A phenylalanine lies exposed on a helix of the target, a bacterial HEPN domain-containing protein, in a site that also includes a charged helical face and a loop rich in hydrophobic side chains. A 63-residue minibinder is modelled against this surface. Every structure and outcome here is computed, and none comes from a binding measurement.

Target sequence: MTKDKAEYIRNWLFRANEDIEVIRSLEKAGAGFYTSSICFHAQQASEKFLKAFLAFNDVDFPRTHDLDFLLLECQKLDKDAFRVDFKSLTDFGVSVRYPDDFYIPDEKEALDYYSIALSVKEIVERLMK

Starting binder: MNQFEQFIEQHLAFIAKLAKDGNDKLARVILSHLIDWLEDNYDPKDYPPFRDEFEELKKLLKQ

Structure prediction before any mutation:
Amino acid sequence: MTKDKAEYIRNWLFRANEDIEVIRSLEKAGAGFYTSSICFHAQQASEKFLKAFLAFNDVDFPRTHDLDFLLLECQKLDKDAFRVDFKSLTDFGVSVRYPDDFYIPDEKEALDYYSIALSVKEIVERLMK
Amino acid sequence: MNQFEQFIEQHLAFIAKLAKDGNDKLARVILSHLIDWLEDNYDPKDYPPFRDEFEELKKLLKQ
């Protein structure tokens, strides 16, 4: 792995972990007040972790926020590890242009999406060690 | 309020709270992620609907 590629991958992971730190701070400040922000950063973290994993395995990907697309690409590499159901999480990264497709999550839903993002983090970091 | 407006309002409220609490570093992190996301999702000509909100955020972070 070249120095430039290693830094590229580390930047994806760094930005993904920043999204997780933001979610943690939103949760501490009052998750029920910030449910849309929590889901947005959960989508962003998941996307960046999956992109880091694909880059680590020399898999090219388009500019996309589609978690289900990225998940399928990761599953081609390791289907058993990537047993993840994103549900509607993709919508929080792409659907702001279409108000009818985007709802306001309640606190339980937002925290469930946070848990999904944490599971993606665990999978990616484990497989990249 | 539509969901995009709520998304923006929630982030503005939290950034303002962080700035008030003196946590400018985390406020700048959030702003950086929002700007990156806007650049991925919107043509620059479509920025005007959000430009005033982001300019106000930048002012808050400059002290």
């Amino acid at each position: 792995m070249t120095k430039d590629k290693a830094e590229y991958i580390r930047n994806w992971l760094f930005r993904a972990n920043e999204d997780i730190e933001v979610i943690r701070s939103l949760e501490k400040a009052g998750a029920g007040f910030y449910t849309s922000s929590i889901c947005f950063h959960a989508q962003q973290a998941s996307e960046k972790f999956l992109k880091a994993f694909l880059a680590f395995n020399d898999v090219d990907f388009p500019r996309t926020h589609d978690l289900d697309f990225l998940l399928l690409e990761c599953q081609k590499l390791d289907k058993d590890a990537f047993r993840v159901d994103f549900k509607s999480l993709t919508d929080f990264g792409v659907s702001v242009r279409y108000p009818d497709d985007f709802y306001i999550p309640d606190e339980k839903e937002a925290l469930d999406y946070y848990s999904i993002a944490l599971s993606v983090k665990e999978i990616v970091e484990r497989l990249m060690k | 309020m539509n969901q995009f407006e709520q998304f923006i309002e929630q982030h503005l409220a939290f950034i303002a709270k962080l700035a008030k609490d003196g946590n400018d570093k985390l406020a700048r992190v959030i702003l950086s992620h929002l700007i990156d996301w806007l650049e991925d999702n919107y043509d620059p000509k479509d920025y005007p609907p959000f430009r005033d909100e982001f300019e106000e955020l930048k002012k808050l972070l400059k002290q």

That phenylalanine is target F40, contacted by binder F7 and H11 from helix 1 and W37 from helix 2. Below, target residues are labelled as such, and all others belong to the binder. Each mutant is made from and compared with the reference, the best design so far.

Relative to the reference, H33N makes a poorer predicted binder. On helix 2, H33 hydrogen-bonds to target R15, E18, D19 and K48 and rests against the first three. Asparagine keeps most of these bonds but loses the one to target E18, along with the packing. New contacts appear elsewhere, while Q10 loses its hold on target Y34 and S37, so the cost may not be purely local.

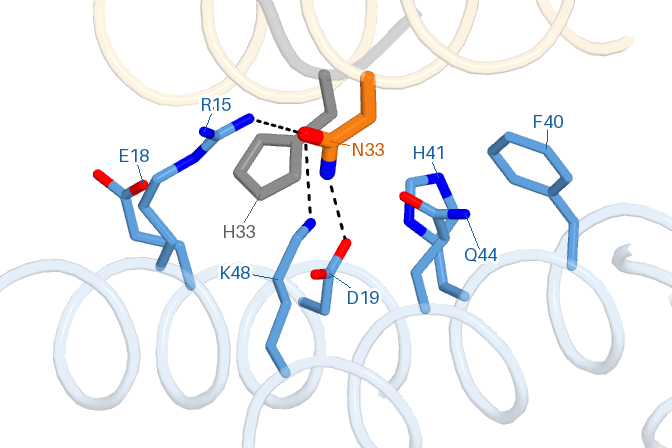
H33N among target R15, E18, D19 and K48, with the old side chain gray, the new one orange and target residues blue. The close-ups each come from a single predicted structure, whose polar contacts are dashed; a bond that most other predictions lack is treated as absent in the text.

Status of F4I/D36N/Y42I: predicted affinity greatly diminished. In the reference, F4 on helix 1 and the loop residue Y42 both touch target V96, and D36 on helix 2 forms a salt bridge with target R15. The mutant has no reliable pose. Removing the rings and the charge together may be too much, but their effects cannot be separated.

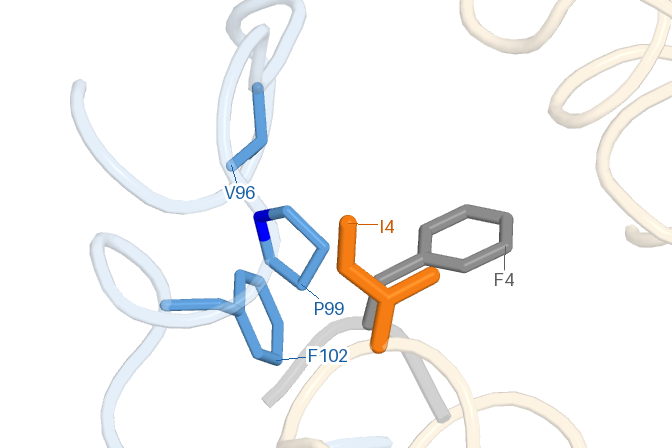
F4I beside target V96, P99 and F102.

Against the reference, Q6I/F7R/Q10R likely ties on predicted binding. All three lie on helix 1. I6 lets go of target I104, and R10 trades the contacts with target Y34, S36 and S37 for packing and a backbone hydrogen bond at target F33. R7 still covers target F40 and also reaches target S36, F102 and the backbone of F92. Gains and losses may cancel, and the reference stays.

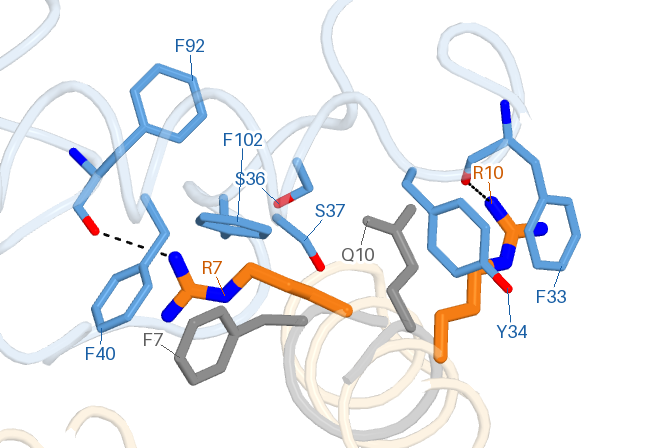
F7R and Q10R with target F33, S36, F40, F92 and F102.

My read on F4E/Q6N/L26Q/I30R: probably a large loss in predicted affinity. The original residues lie against target V96, I104, E21 and V22, respectively, and the mutant cannot be placed with confidence. Putting charges at positions 4 and 30, each facing a target valine, is a plausible cause, since a buried charge gives up water without finding a partner.

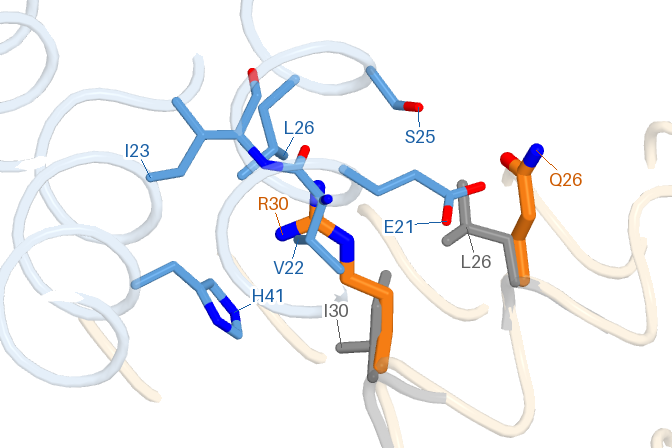
I30R and L26Q laid onto the earlier design's pose, near target E21, V22, S25 and H41.

H11K yields a binder expected to grip the target far less firmly than the reference does. H11 hydrogen-bonds to target S37 and H41 and fits against both and target F40. This substitution alone leaves no dependable binding mode. I infer that a long, positively charged side chain suits this spot badly.

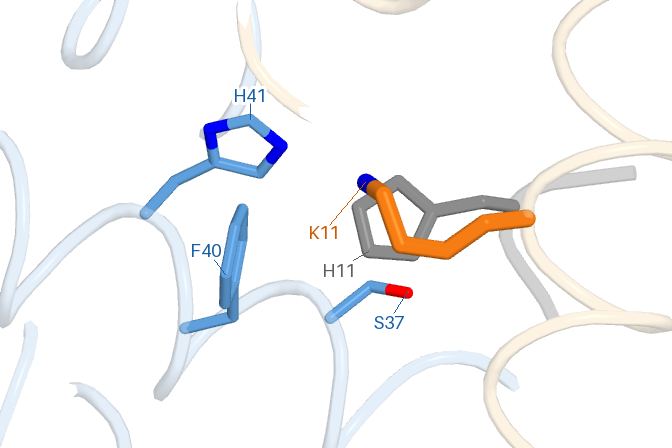
H11K with target S37, F40 and H41.

Relative to the reference, F7I/I30V/H33F makes a much poorer predicted binder. I7 still meets target F40, while V30 only grazes target V22. F33 lies against target D19 and H41 but makes none of histidine's hydrogen bonds, and the bonds from S32 and W37 also disappear. A nonpolar ring among charged residues is my main suspect, though it is not tested alone.

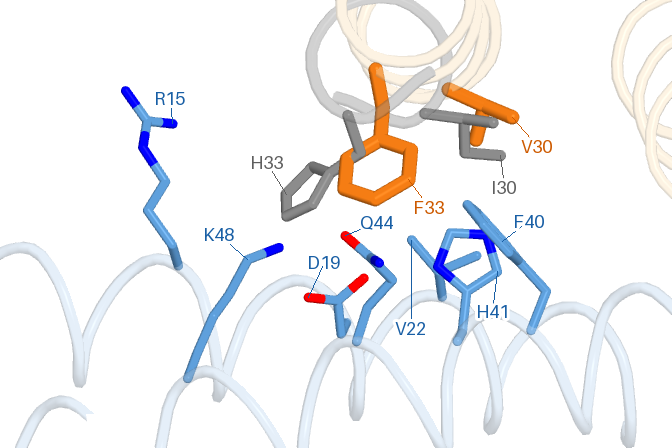
H33F and I30V with target R15, D19, V22, H41 and K48.

Status of F14L/V29L/L34A/D40R: computed affinity diminished. On helix 1, L14 keeps target Y34 but loses target S25, L26 and A29. On helix 2, L29 adds target V22, and position 34 has no steady contact either way. D40R gives up a salt bridge with target R63 for one with target E47 and a hydrogen bond to target Q44, but brings positive charge close to target K48 and K51. The pose shifts, and both repulsion and lost packing may contribute.

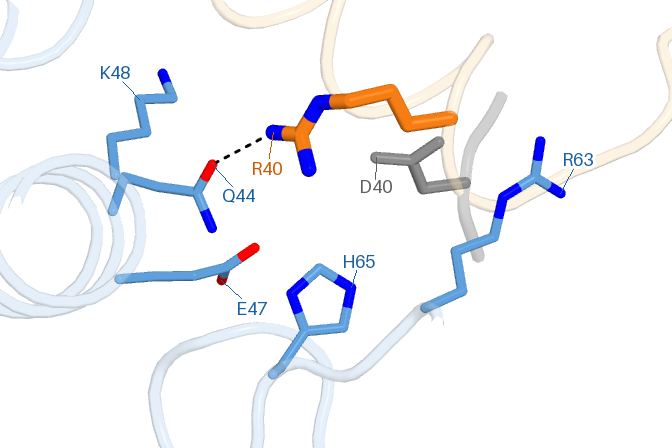
D40R among target Q44, E47, K48, R63 and H65.

Against the reference, Q6M/L34P/Y42I likely loses heavily on predicted binding. Q6 and Y42 normally touch target I104 and V96, and no trustworthy pose shows what replaces those contacts. L34 has no steady target partner here, but a proline inside helix 2 removes a backbone hydrogen bond and could distort a helix that carries much of the interface.

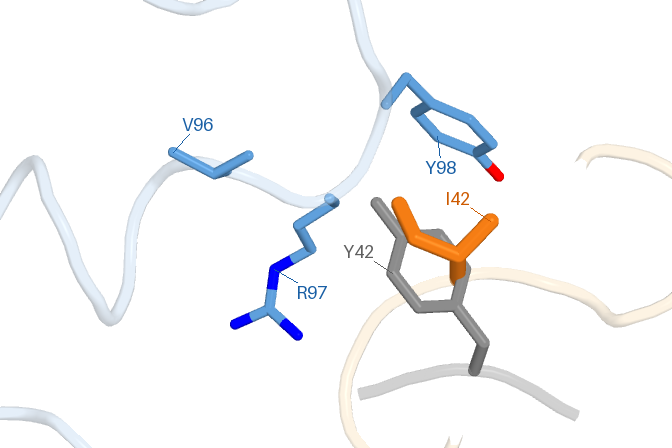
Y42I near target V96, R97 and Y98.

My read on F14L/K17R/D36I/Y42W: probably a steep drop in modelled affinity. The substitutions alter the broad packing of F14, the contact of K17 with target A29, the salt bridge from D36 to target R15 and the contact of Y42 with target V96. The mutant finds no convincing pose. Positions 14 and 36 also change in earlier losing mutants, which is suggestive but isolates neither.

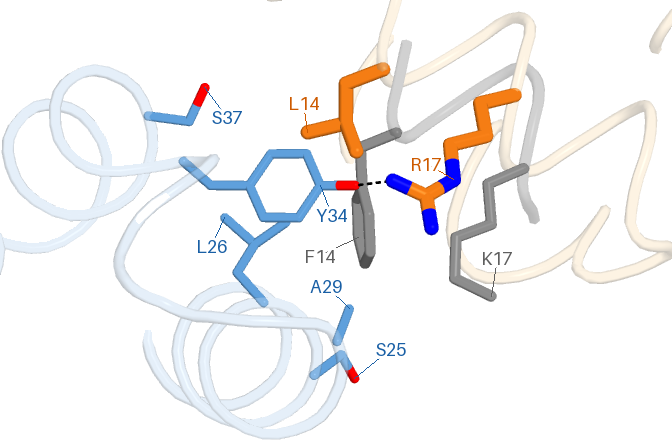
F14L and K17R with target S25, L26, A29 and Y34.

Q6N/K25R/Y42F yields a binder predicted to grip the target more firmly than the reference does. The shorter N6 stays against target I104 and adds a hydrogen bond to target S36. On helix 2, R25 forms a salt bridge with target E21, where lysine had no steady partner. F42 drops the contact with target V96. The new polar contacts plausibly outweigh that loss, and this mutant becomes the reference.

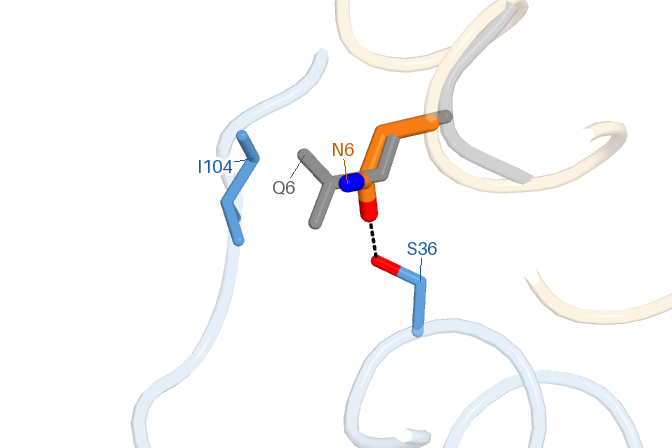
Q6N with target S36 and I104.

Relative to the new reference, N6H/H11Y/S32Q makes a much poorer predicted binder. H6 loses target S36 and I104, and Q32 on helix 2 loses the hydrogen bond to target R15. Y11 still bonds to target H41 but no longer to target S37, and both it and F7 come off target F40. Tyrosine may be too bulky here, although the other losses could matter as much.

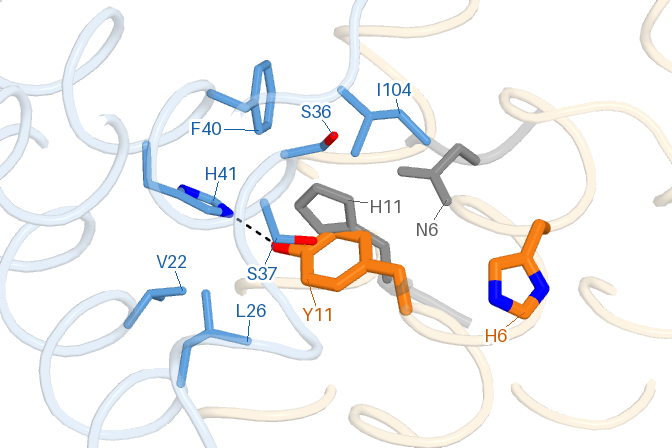
H11Y and N6H with target S36, S37, F40, H41 and I104.

Status of N6Q/H33S/W37F: predicted affinity retained, with no change of reference. Q6 has no steady contact, and S33 only brushes the target where histidine bonded to target R15, E18 and D19. F37 stays on target F40 but cannot donate tryptophan's hydrogen bond to the backbone of target G93. F7 gains some packing, yet the contacts do not really explain the tie. Histidine at position 33 is evidently replaceable in this combination.

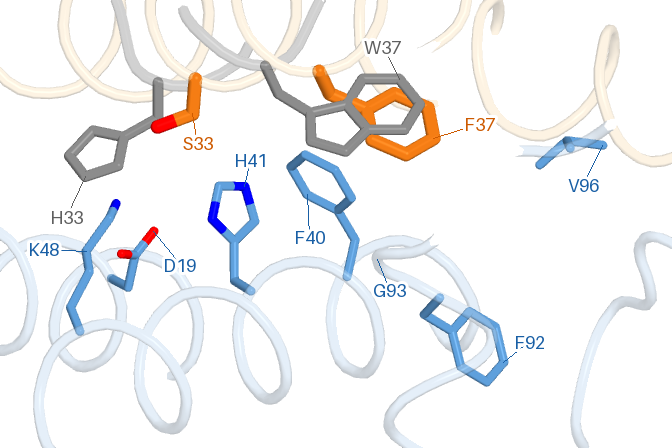
H33S and W37F with target D19, F40, H41, K48 and G93.

Against the reference, D43L likely ties on computed binding. Neither side chain at this loop position makes a lasting target contact, which probably explains the indifference to losing a charge. The substitution is not kept.

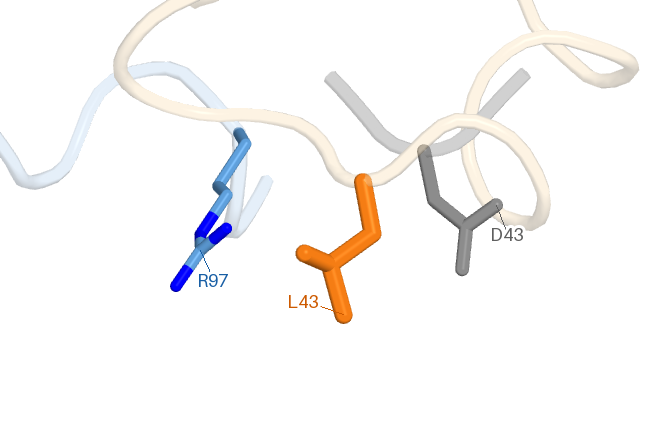
D43L with target R97.

My read on N6F/K17I/V29F: probably a large loss in predicted affinity. F6 keeps target I104 but not the hydrogen bond to target S36, and position 17 remains marginal. F29 spreads from target E18 onto target D19 and V22, while Q10 loses its bonds to the backbone of target S36 and S37. Extra hydrophobic bulk over acidic residues may be a poor exchange for those bonds.

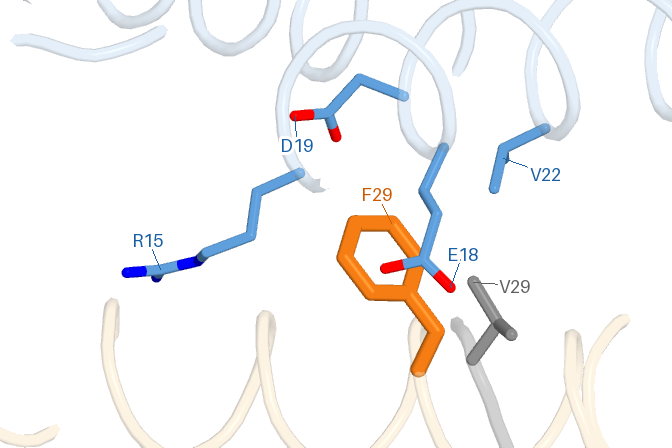
V29F with target R15, E18, D19 and V22.

Q3M/F4I/F7H/L34A yields a binder expected to hold the target less firmly than the reference does. Near the start of helix 1, position 3 moves from target F102, Y103 and I104 to target D91 and F92. I4 retains target V96 and H7 retains target F40, but A34 loses the contact that L34 makes with that ring in this reference. Thinner hydrophobic cover there is one possible cause.

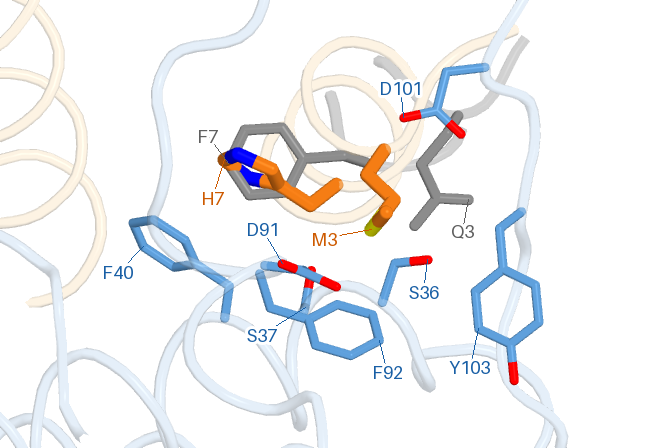
Q3M and F7H with target S36, S37, F40, D91, F92 and Y103.

Relative to the reference, H11E makes a better predicted binder. Glutamate preserves the hydrogen bonds to target S37 and H41, and its backbone now also bonds to target S37. It no longer touches target F40, which F7 still covers. This is a single substitution, so the credit is its own. Given the lysine result, I infer that the spot prefers a modestly sized hydrogen-bond acceptor to a long cation. E11 is carried forward.

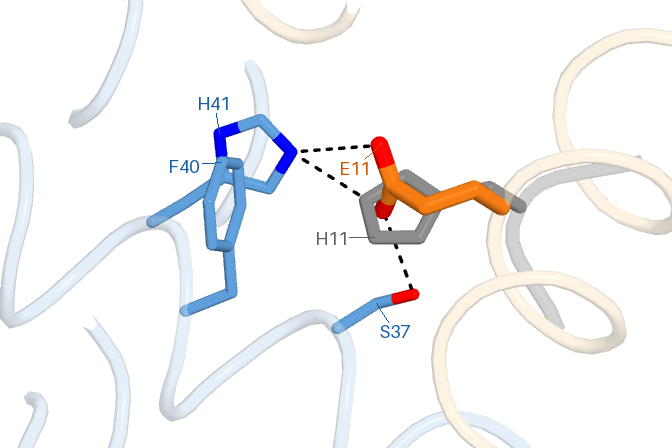
H11E with target S37, F40 and H41.

Status of F7Y/E11T/I30V: modelled affinity retained. Y7 stays on target F40 and V30 on target V22. T11 keeps a hydrogen bond to target S37 but loses target H41, while F4 gains packing against target F40 and S95, perhaps in compensation. A small neutral polar residue thus seems workable at position 11 in this company. The reference is unchanged.

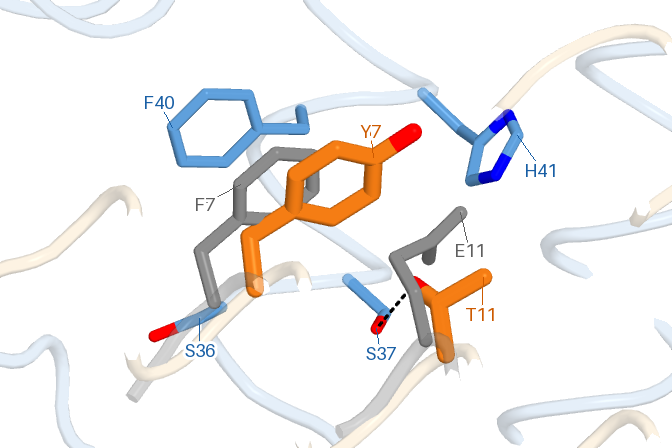
F7Y and E11T with target S36, S37, F40 and H41.

Against the reference, Q3A/A13R/I30V/E53V likely wins on predicted binding. A3 gives up hydrogen bonds to the backbone of target D101 and Y103 and instead nestles against target F102 and Y103. From helix 1, R13 bonds to the backbone of target F33, where alanine made no steady contact. V30 keeps target V22, and position 53 on helix 3 stays out of the interface. Positions 3 and 13 look the likeliest contributors, though neither is isolated. All four substitutions are kept.

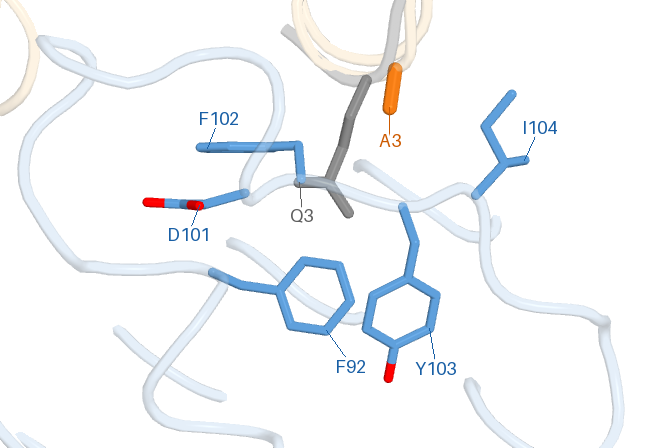
Q3A with target D101, F102, Y103 and I104.

This mutant is the best design overall. It carries Q3A/Q6N/H11E/A13R/K25R/I30V/Y42F/E53V, has a confidently modelled interface and is predicted to bind far better than the start.

Final sequence: MNAFENFIEQELRFIAKLAKDGNDRLARVVLSHLIDWLEDNFDPKDYPPFRDVFEELKKLLKQ

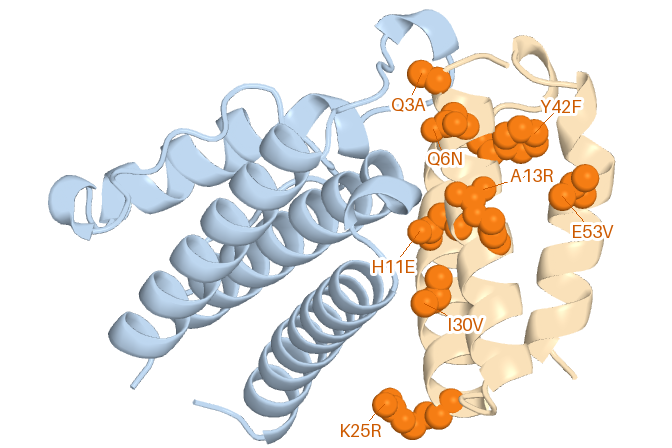
The final complex, with the target pale blue, the binder pale orange and the side chains that differ from the start as orange spheres.

The predictions favor two helices that combine hydrophobic packing with well-matched polar contacts. The clearest preference is at position 11, facing target S37 and H41: glutamate improves on histidine, threonine is tolerated in combination, and lysine is strongly disfavored. Nearby, the amides N6 and Q10 bond around target S36, and R13 reaches the backbone of target F33. For packing, the favored design uses F7 and W37 on target F40, F4 on target V96, F14 on target L26 and Y34, a small residue at position 3 and a branched aliphatic one at position 30. Positions 7 and 37 accept some other large side chains that still cover target F40.

Along helix 2, the predictions favor complementary charges, with R25, D36 and D40 opposite target E21, R15 and R63. Position 33 appears to want a polar residue: histidine beats asparagine, although serine passes in one combination. The changes to avoid, mostly inferred from combined substitutions, are charges facing the target's valines, added aromatic bulk at positions 11, 29 and 33, removal of the acids at 36 and 40, a smaller residue at 14, and proline within helix 2.